# Substitutions in a nanobody designed against a DUF6438 domain-containing protein

The target was a DUF6438 domain-containing protein from Cyanophyceae.

Target sequence: MNKEFPKIRKLVLSRGMCFGSCPVYDVTVFEDGSVEWLGEDFVEVVGFASWSIPISRIIEIEKALNHASFQALNDSYSEYGMTCQASCDLQVEYQDGFVKSVHHYHGDFSAPEALRRLENKLDKLIETAFYIGRNSDKEL

Starting nanobody sequence: QVQLVESGGGLVQAGGSLRLSCAASGFDEDDDSMYWYRQAPGKEREWVAAIIFEVNYMEYADSVKGRFTISRDNAKNTVYLQMNSLKPEDTAVYYCYVLEDDVYWGQGTQVTVSA

In silico complex, binder last:
């Protein structure tokens, strides 16, 4: 049981505007567990913040990415099935130098459900709930 | 349905030991991580230890390294926290925690370390 998942150097999770009060922010996670937050709108913490997560959470992120087959996803899911929905952008730089970016418009019904679950799981693993605030329970 | 039940808390003198247990039910056998957190009165909840079963990885907060050991019962979906050389500052409610599709916490078990 001594699996290893592809190791990350950096992950950026960005959530954008919707019609309504969706949280708008960027959060960046580094391989050493450091986290950088930029809250823009509909979040408890507007502006810059930083914190740390345990290395075990970095490993959980690597596991979650692998289980979602993140490297094999399309670079974009942008077809409209429903209008006025938010987007989530996820960029991962791996330690081997490979970079994968996925743009995910939440109105695109063709996107895998696993991608949406990955995005929500990443918020929990990175521990963004305090910074998002009351709107953290309204996860997309 | 994930259910988590902590046990093993109590009152102990400084320098003593306790072993906490977290029994988990209702999650997939392939679910493979459990965490211990603690919360002292008037303070924020803090992470204490993690075990990631799939990669056999254990990690500890700096404040407990060398004194606490996290382990798993191979047969029973039970995770232990062996707490040695306890200090008054270890006094807290200890929670086990699992992240699946959602976050699951146990009810907590009180540990009180007297001087």
């Amino acid at each position: 049981m001594n699996k290893e998942f592809p190791k990350i150097r950096k992950l950026v999770l960005s959530r954008g505007m919707c019609f309504g009060s969706c949280p708008v922010y960027d959060v960046t996670v580094f391989e050493d567990g450091s986290v950088e937050w930029l809250g823009e709108d509909f979040v408890e913490v507007v502006g810059f913040a930083s914190w740390s997560i345990p290395i075990s959470r970095i490993i959980e992120i690597e596991k979650a990415l692998n289980h979602a087959s993140f490297q094999a996803l399309n670079d974009s899911y942008s077809e409209y099935g429903m209008t006025c929905q938010a987007s989530c952008d996820l960029q991962v730089e791996y330690q081997d130098g490979f970079v994968k970016s996925v743009h995910h418009y939440h109105g695109d019904f063709s996107a895998p459900e696993a991608l949406r679950r990955l995005e929500n799981k990443l918020d929990k693993l990175i521990e963004t709930a305090f910074y998002i605030g009351r709107n953290s329970d309204k996860e997309l | 349905q994930v259910q988590l039940v902590e046990s093993g808390g109590g009152l102990v003198q400084a320098g003593g030991s306790l072993r906490l247990s977290c029994a988990a039910s209702g999650f997939d056998e392939d679910d493979d991580s459990m965490y211990w957190y603690r919360q002292a009165p008037g303070k924020e909840r803090e992470w204490v230890a993690a075990i990631i079963f799939e990669v056999n990885y254990m990690e500890y907060a700096d404040s407990v390294k060398g004194r606490f050991t996290i382990s798993r019962d191979n047969a029973k979906n039970t995770v232990y926290l062996q707490m040695n050389s306890l200090k008054p500052e270890d006094t807290a409610v200890y929670y086990c925690y699992v992240l699946e599709d959602d976050v699951y916490w146990g009810q907590g078990t009180q540990v009180t370390v007297s001087a």

All structures, and all gains, losses and neutral effects on binding, were computed rather than measured.

## CDR1 and CDR2 near target Pro54 to Glu60

The first trial changed binder serine 33 to arginine (each chain is numbered sequentially). This variant was predicted to bind far more weakly than the reference, the best design so far and initially the starting nanobody. Ser33, in CDR1, had hydrogen-bonded to target Glu60. Arginine packed against Glu60 and formed a salt bridge with it, but brought positive charge close to target Lys63 and Lys121. Binder Glu54 and Val55 also lost their packing against target Phe5. Repulsion and lost packing may have outweighed the salt bridge.

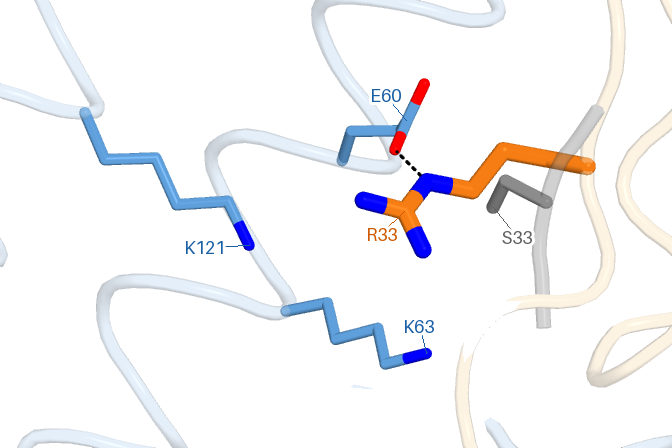
Serine 33 to arginine, with the old side chain in gray, the new one in orange, and target Glu60, Lys63 and Lys121 in blue. These views use one predicted model apiece and draw its polar contacts as dashes; only those that persist from model to model count as bonds in the text.

Essentially unaltered binding was computed for methionine 58 to threonine, in CDR2. Neither side chain made lasting contact with the target, and a new backbone hydrogen bond from binder Glu100 to target Lys121 brought no evident benefit.

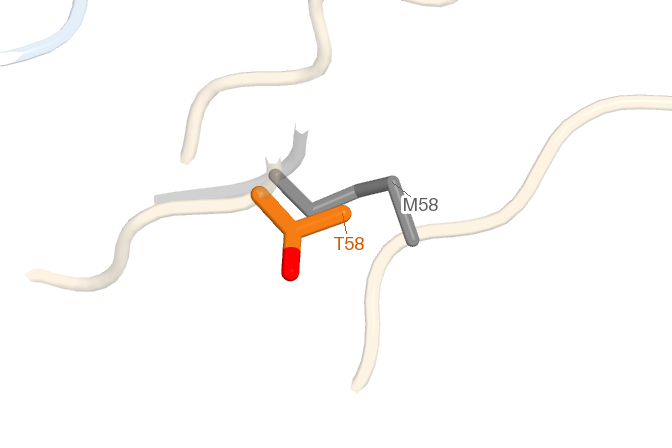
Methionine 58 to threonine, with no target residue close enough to draw.

Glutamate 59 to phenylalanine, also in CDR2, was predicted to be strongly detrimental to binding. Glu59 had rested against target Pro54, Ile55 and Ser56, hydrogen-bonding to the backbone of the latter two and to the Ser56 side chain. The variant could not be placed reliably on the target, plausibly because a phenyl ring cannot replace those bonds.

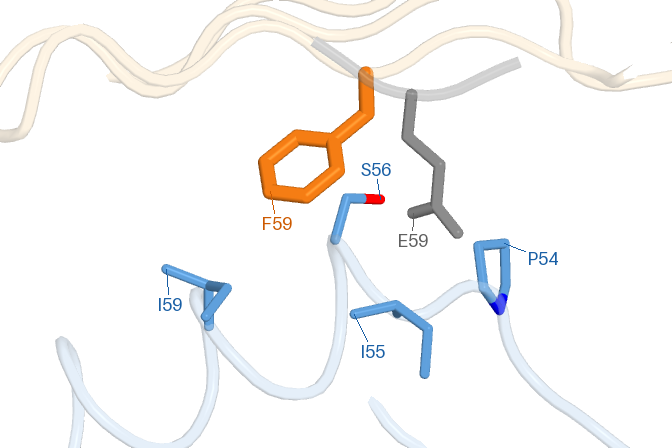
Glutamate 59 to phenylalanine, with target Pro54, Ile55, Ser56 and Ile59.

Alanine 50 to methionine gave a binder expected to bind more weakly than the reference. This CDR2 alanine had only grazed target Ser56, whereas methionine packed against it. Binder Glu54 gained a hydrogen bond to target His67, but binder Tyr37 lost its bond to target Arg57, and binder Trp47 and Ile52 stopped packing against target Pro54 and Ser56, respectively. The longer side chain may have crowded its neighbours.

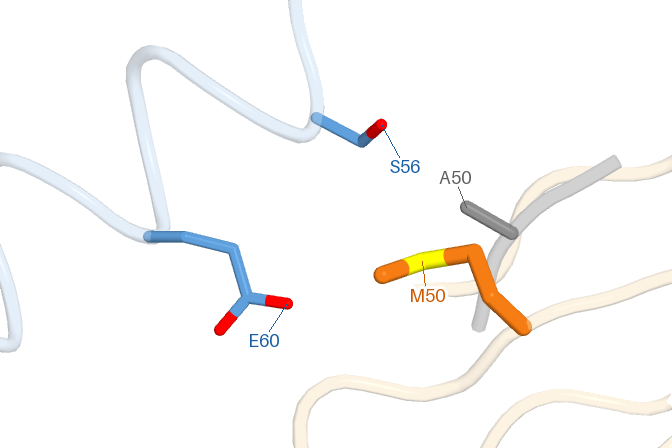
Alanine 50 to methionine, with target Ser56 and Glu60.

For serine 33 to leucine, the computed binding was weaker. Leucine lay against target Glu60 but could not hydrogen-bond to it, and binder Tyr35 exchanged its own bond to Glu60 for one to target Arg57. Depriving the carboxylate of these polar partners probably cost more than the packing returned.

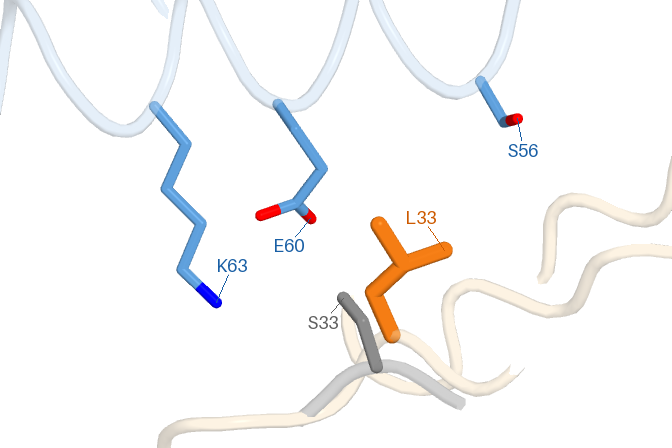
Serine 33 to leucine, with target Ser56, Glu60 and Lys63.

Tyrosine 57 to aspartate, in CDR2, was modelled as highly detrimental to binding. The tyrosine had packed against target Ser56 and Ile59, and no dependable arrangement of the complex emerged without it. A short, charged side chain was probably a poor substitute for an aromatic ring beside the hydrophobic Ile59.

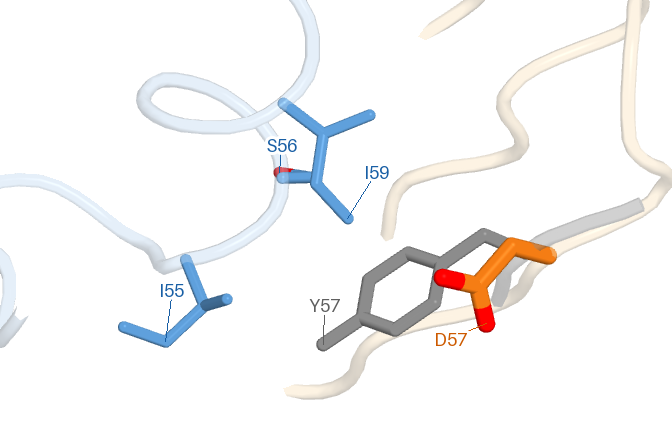
Tyrosine 57 to aspartate, laid onto the reference pose, with target Ile55, Ser56 and Ile59.

## CDR3 and the edge of CDR2

With aspartate 101 changed to threonine in CDR3, the binder was predicted to bind about as strongly as the reference. Both residues hydrogen-bonded to target Lys124 through their own backbone, which likely made the side chain unimportant.

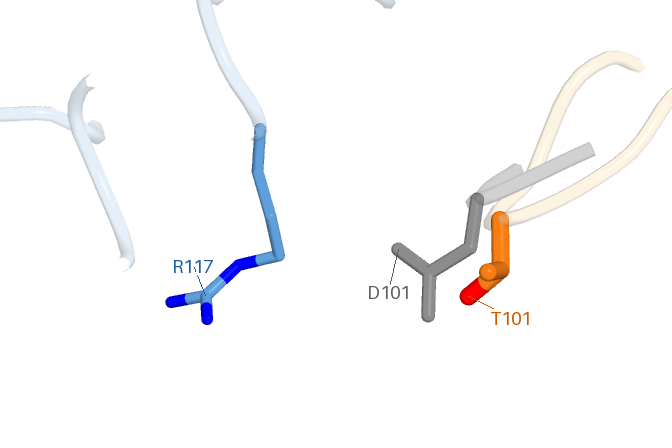
Aspartate 101 to threonine, with target Arg117.

Computation for asparagine 56 to tyrosine indicated little change in binding. The CDR2 asparagine had scarcely reached target Asn2, while the larger ring packed against it. Extra contact near the target's amino terminus appeared to be worth little.

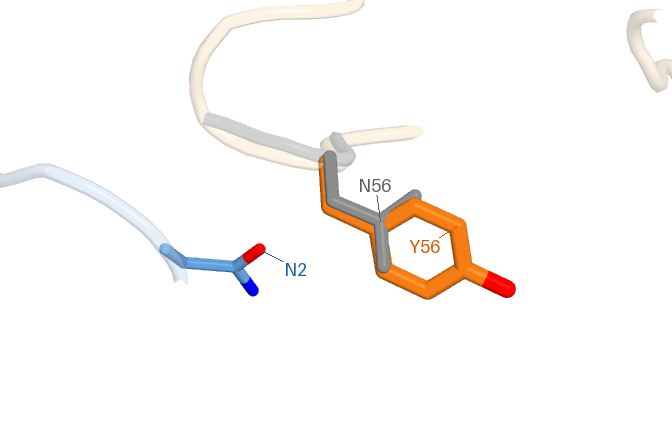
Asparagine 56 to tyrosine, with target Asn2.

For predicted binding, methionine 58 to lysine was neutral. Like methionine, lysine had no persistent partner on the target, so its charge presumably had little to act on.

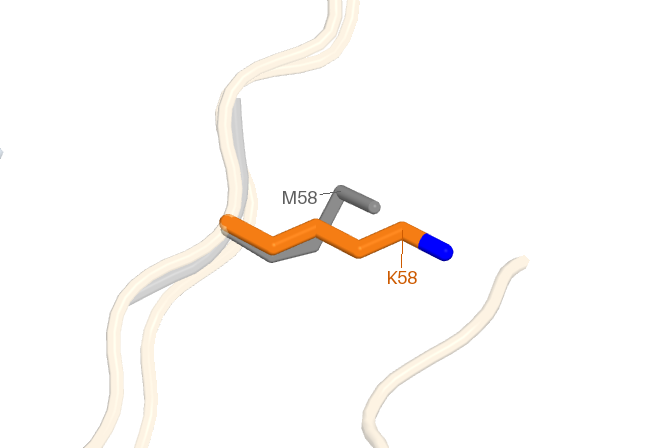
Methionine 58 to lysine, with no target residue near enough to show.

## Binder residues facing target Glu60 and Asn2

The next trial evaluated serine 33 to tyrosine. This binder was expected to bind more weakly than the reference. The ring packed against target Glu60 without replacing the serine's hydrogen bond, and binder Tyr35 again switched its bond from Glu60 to target Arg57. Binder Leu99 also lost its packing against target Lys121. As with leucine, bulk seemed a poor exchange for polar bonds.

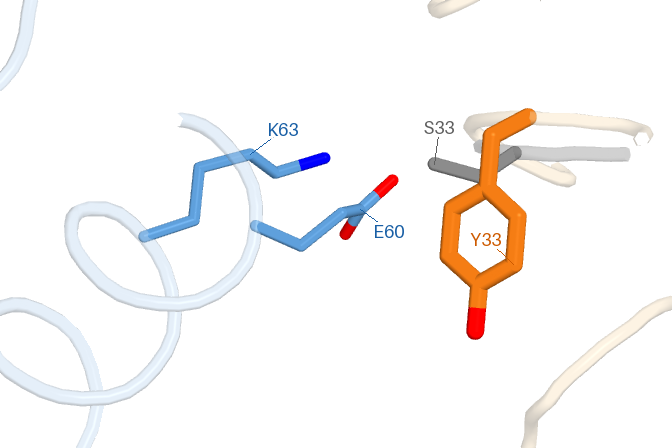
Serine 33 to tyrosine, with target Glu60 and Lys63.

For serine 33 to lysine, the computed binding was tighter, and this variant became the reference. Lysine replaced the hydrogen bond to target Glu60 with packing and a salt bridge, although it lay near target Lys63 and Lys121. Binder Tyr97 gained packing and a hydrogen bond with target Arg57, while binder Ile52, Glu54 and Glu59 each lost some packing.

Charge pairing alone could not explain the result, because arginine had made the same direct contacts. Unlike arginine, lysine preserved the contact of binder Val55 with target Phe5 and brought the Tyr97 hydrogen bond. Its smaller charged group may have fitted more easily, but the contacts did not fully account for so wide a gap.

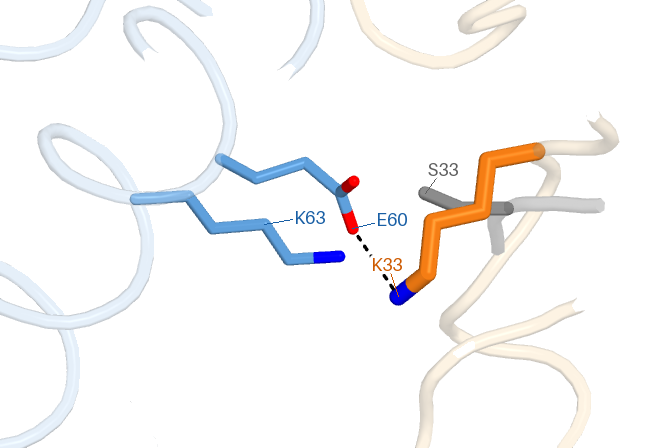
Serine 33 to lysine, with target Glu60 and Lys63.

Asparagine 56 to aspartate, made in the Lys33 reference, was predicted to be neutral for binding. It removed only a glancing contact with target Asn2 and was not carried forward.

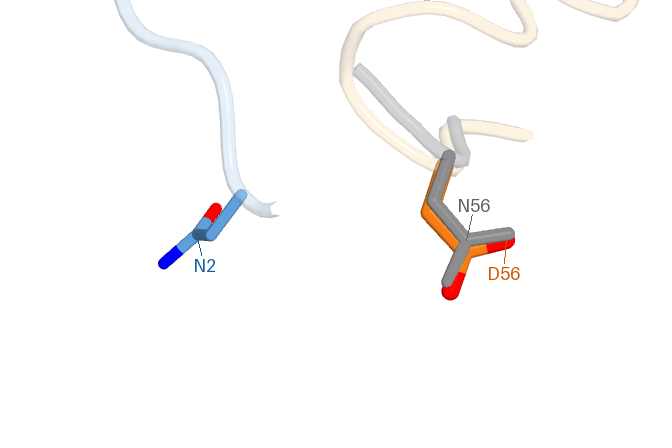
Asparagine 56 to aspartate, with target Asn2.

## CDR3 at target Lys124, and the CDR2 strand

Leucine 99 to isoleucine, in CDR3, gave a binder predicted to bind more strongly than the reference. Isoleucine kept the packing against target Lys124 and Leu125 and also reached target Arg57. Binder Tyr37 gained a hydrogen bond to target Glu127, whereas binder Tyr97 lost its contacts with Arg57 and binder Asp101 its backbone bond to Lys124. Since both side chains are hydrophobic and equal in size, branching nearer the backbone probably suited this surface better. The design with Lys33 and Ile99 became the reference.

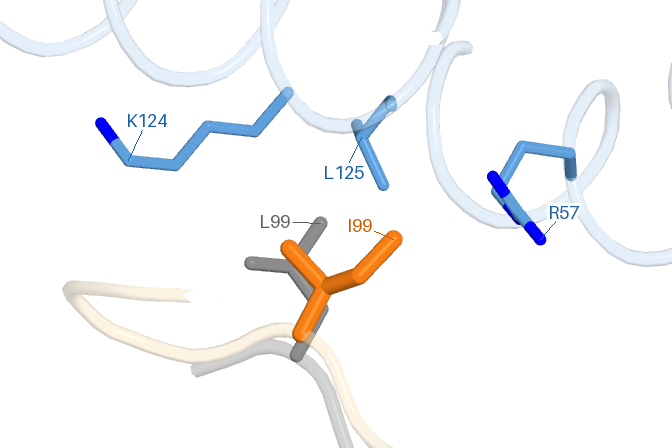
Leucine 99 to isoleucine, with target Arg57, Lys124 and Leu125.

In this background, methionine 58 to threonine left computed binding essentially unaltered. Once again, neither residue engaged the target steadily.

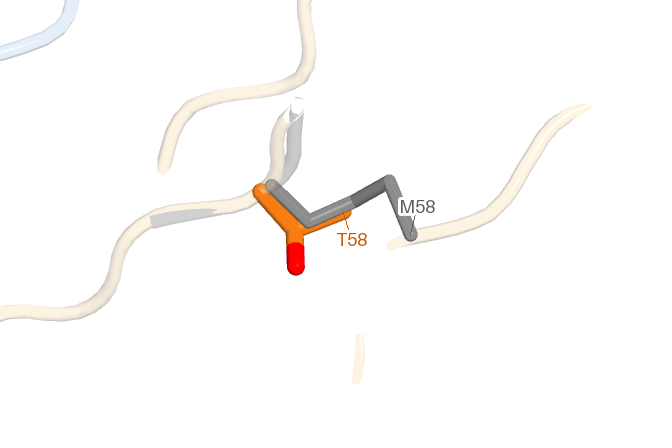
Methionine 58 to threonine, with no target residue within drawing range.

Glutamate 59 to valine was predicted to be severely detrimental to binding. Valine's side chain could not supply the hydrogen bonds to target Ile55 and Ser56, and the variant's position on the target was uncertain. Together with the phenylalanine trial, this suggested that nonpolar residues, small or large, could not stand in for the carboxylate.

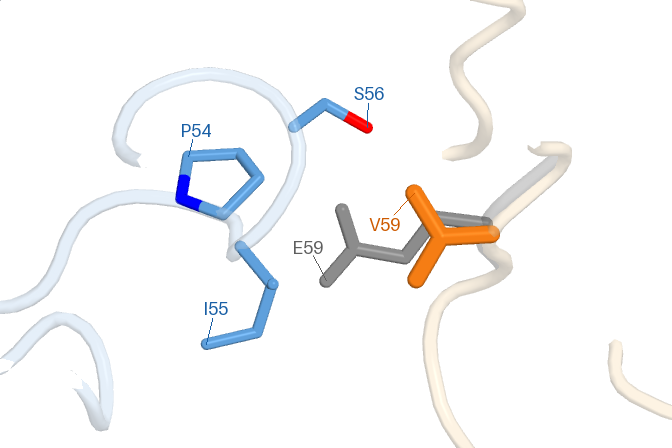
Glutamate 59 to valine, laid onto the reference pose, with target Pro54, Ile55 and Ser56.

Asparagine 56 to aspartate was evaluated again, now alongside Ile99, and the binder was expected to bind about as strongly as the reference. The faint contact with target Asn2 disappeared. Binder Asp32 gained a salt bridge with target Lys63 while binder Ile52 lost its packing against target Ile59, changes that may have offset each other. Asparagine was retained.

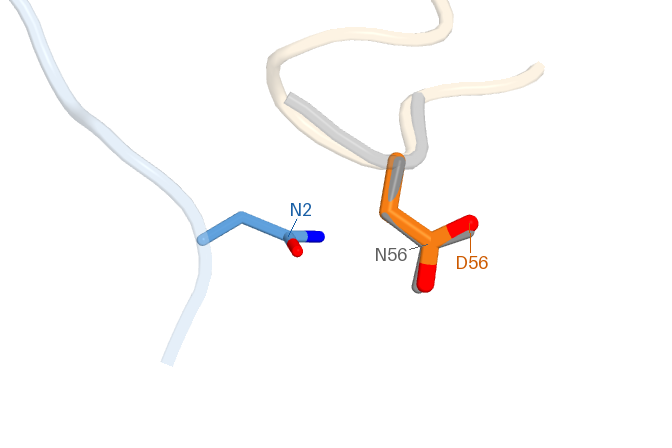
Asparagine 56 to aspartate, shown with target Asn2.

## The whole interface

The best design combined serine 33 to lysine with leucine 99 to isoleucine. It was predicted to bind far more strongly than the starting nanobody, and its interface was modelled with confidence.

Final sequence: QVQLVESGGGLVQAGGSLRLSCAASGFDEDDDKMYWYRQAPGKEREWVAAIIFEVNYMEYADSVKGRFTISRDNAKNTVYLQMNSLKPEDTAVYYCYVIEDDVYWGQGTQVTVSA

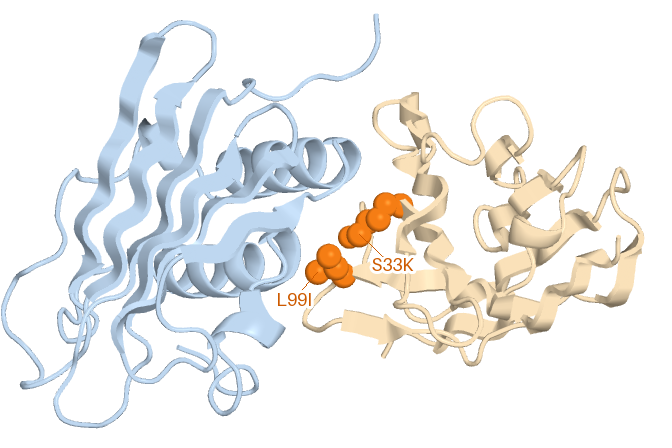
The final complex, with the target in pale blue, the binder in pale orange, and the substituted Lys33 and Ile99 side chains as orange spheres.

The predictions favored a binder anchored through CDR2, with Glu59 hydrogen-bonding to target Ile55 and Ser56 and the aromatic Tyr57 covering target Ile55, Ser56 and Ile59. Opposite target Glu60, they favored lysine specifically at binder position 33, with serine next best. At binder position 99, they preferred the branched, hydrophobic isoleucine against target Arg57, Lys124 and Leu125. Binder Tyr35 and Tyr37 added hydrogen bonds, Glu54 salt bridges, and Trp47, Ile52, Val55 and Val103 packing, although none of these was varied.

The predictions disfavored nonpolar replacements for binder Glu59, aspartate at 57, the added bulk of methionine at 50, and arginine, leucine or tyrosine at 33. Binder positions 56, 58 and 101 tolerated every substitution tried but offered no predicted gain.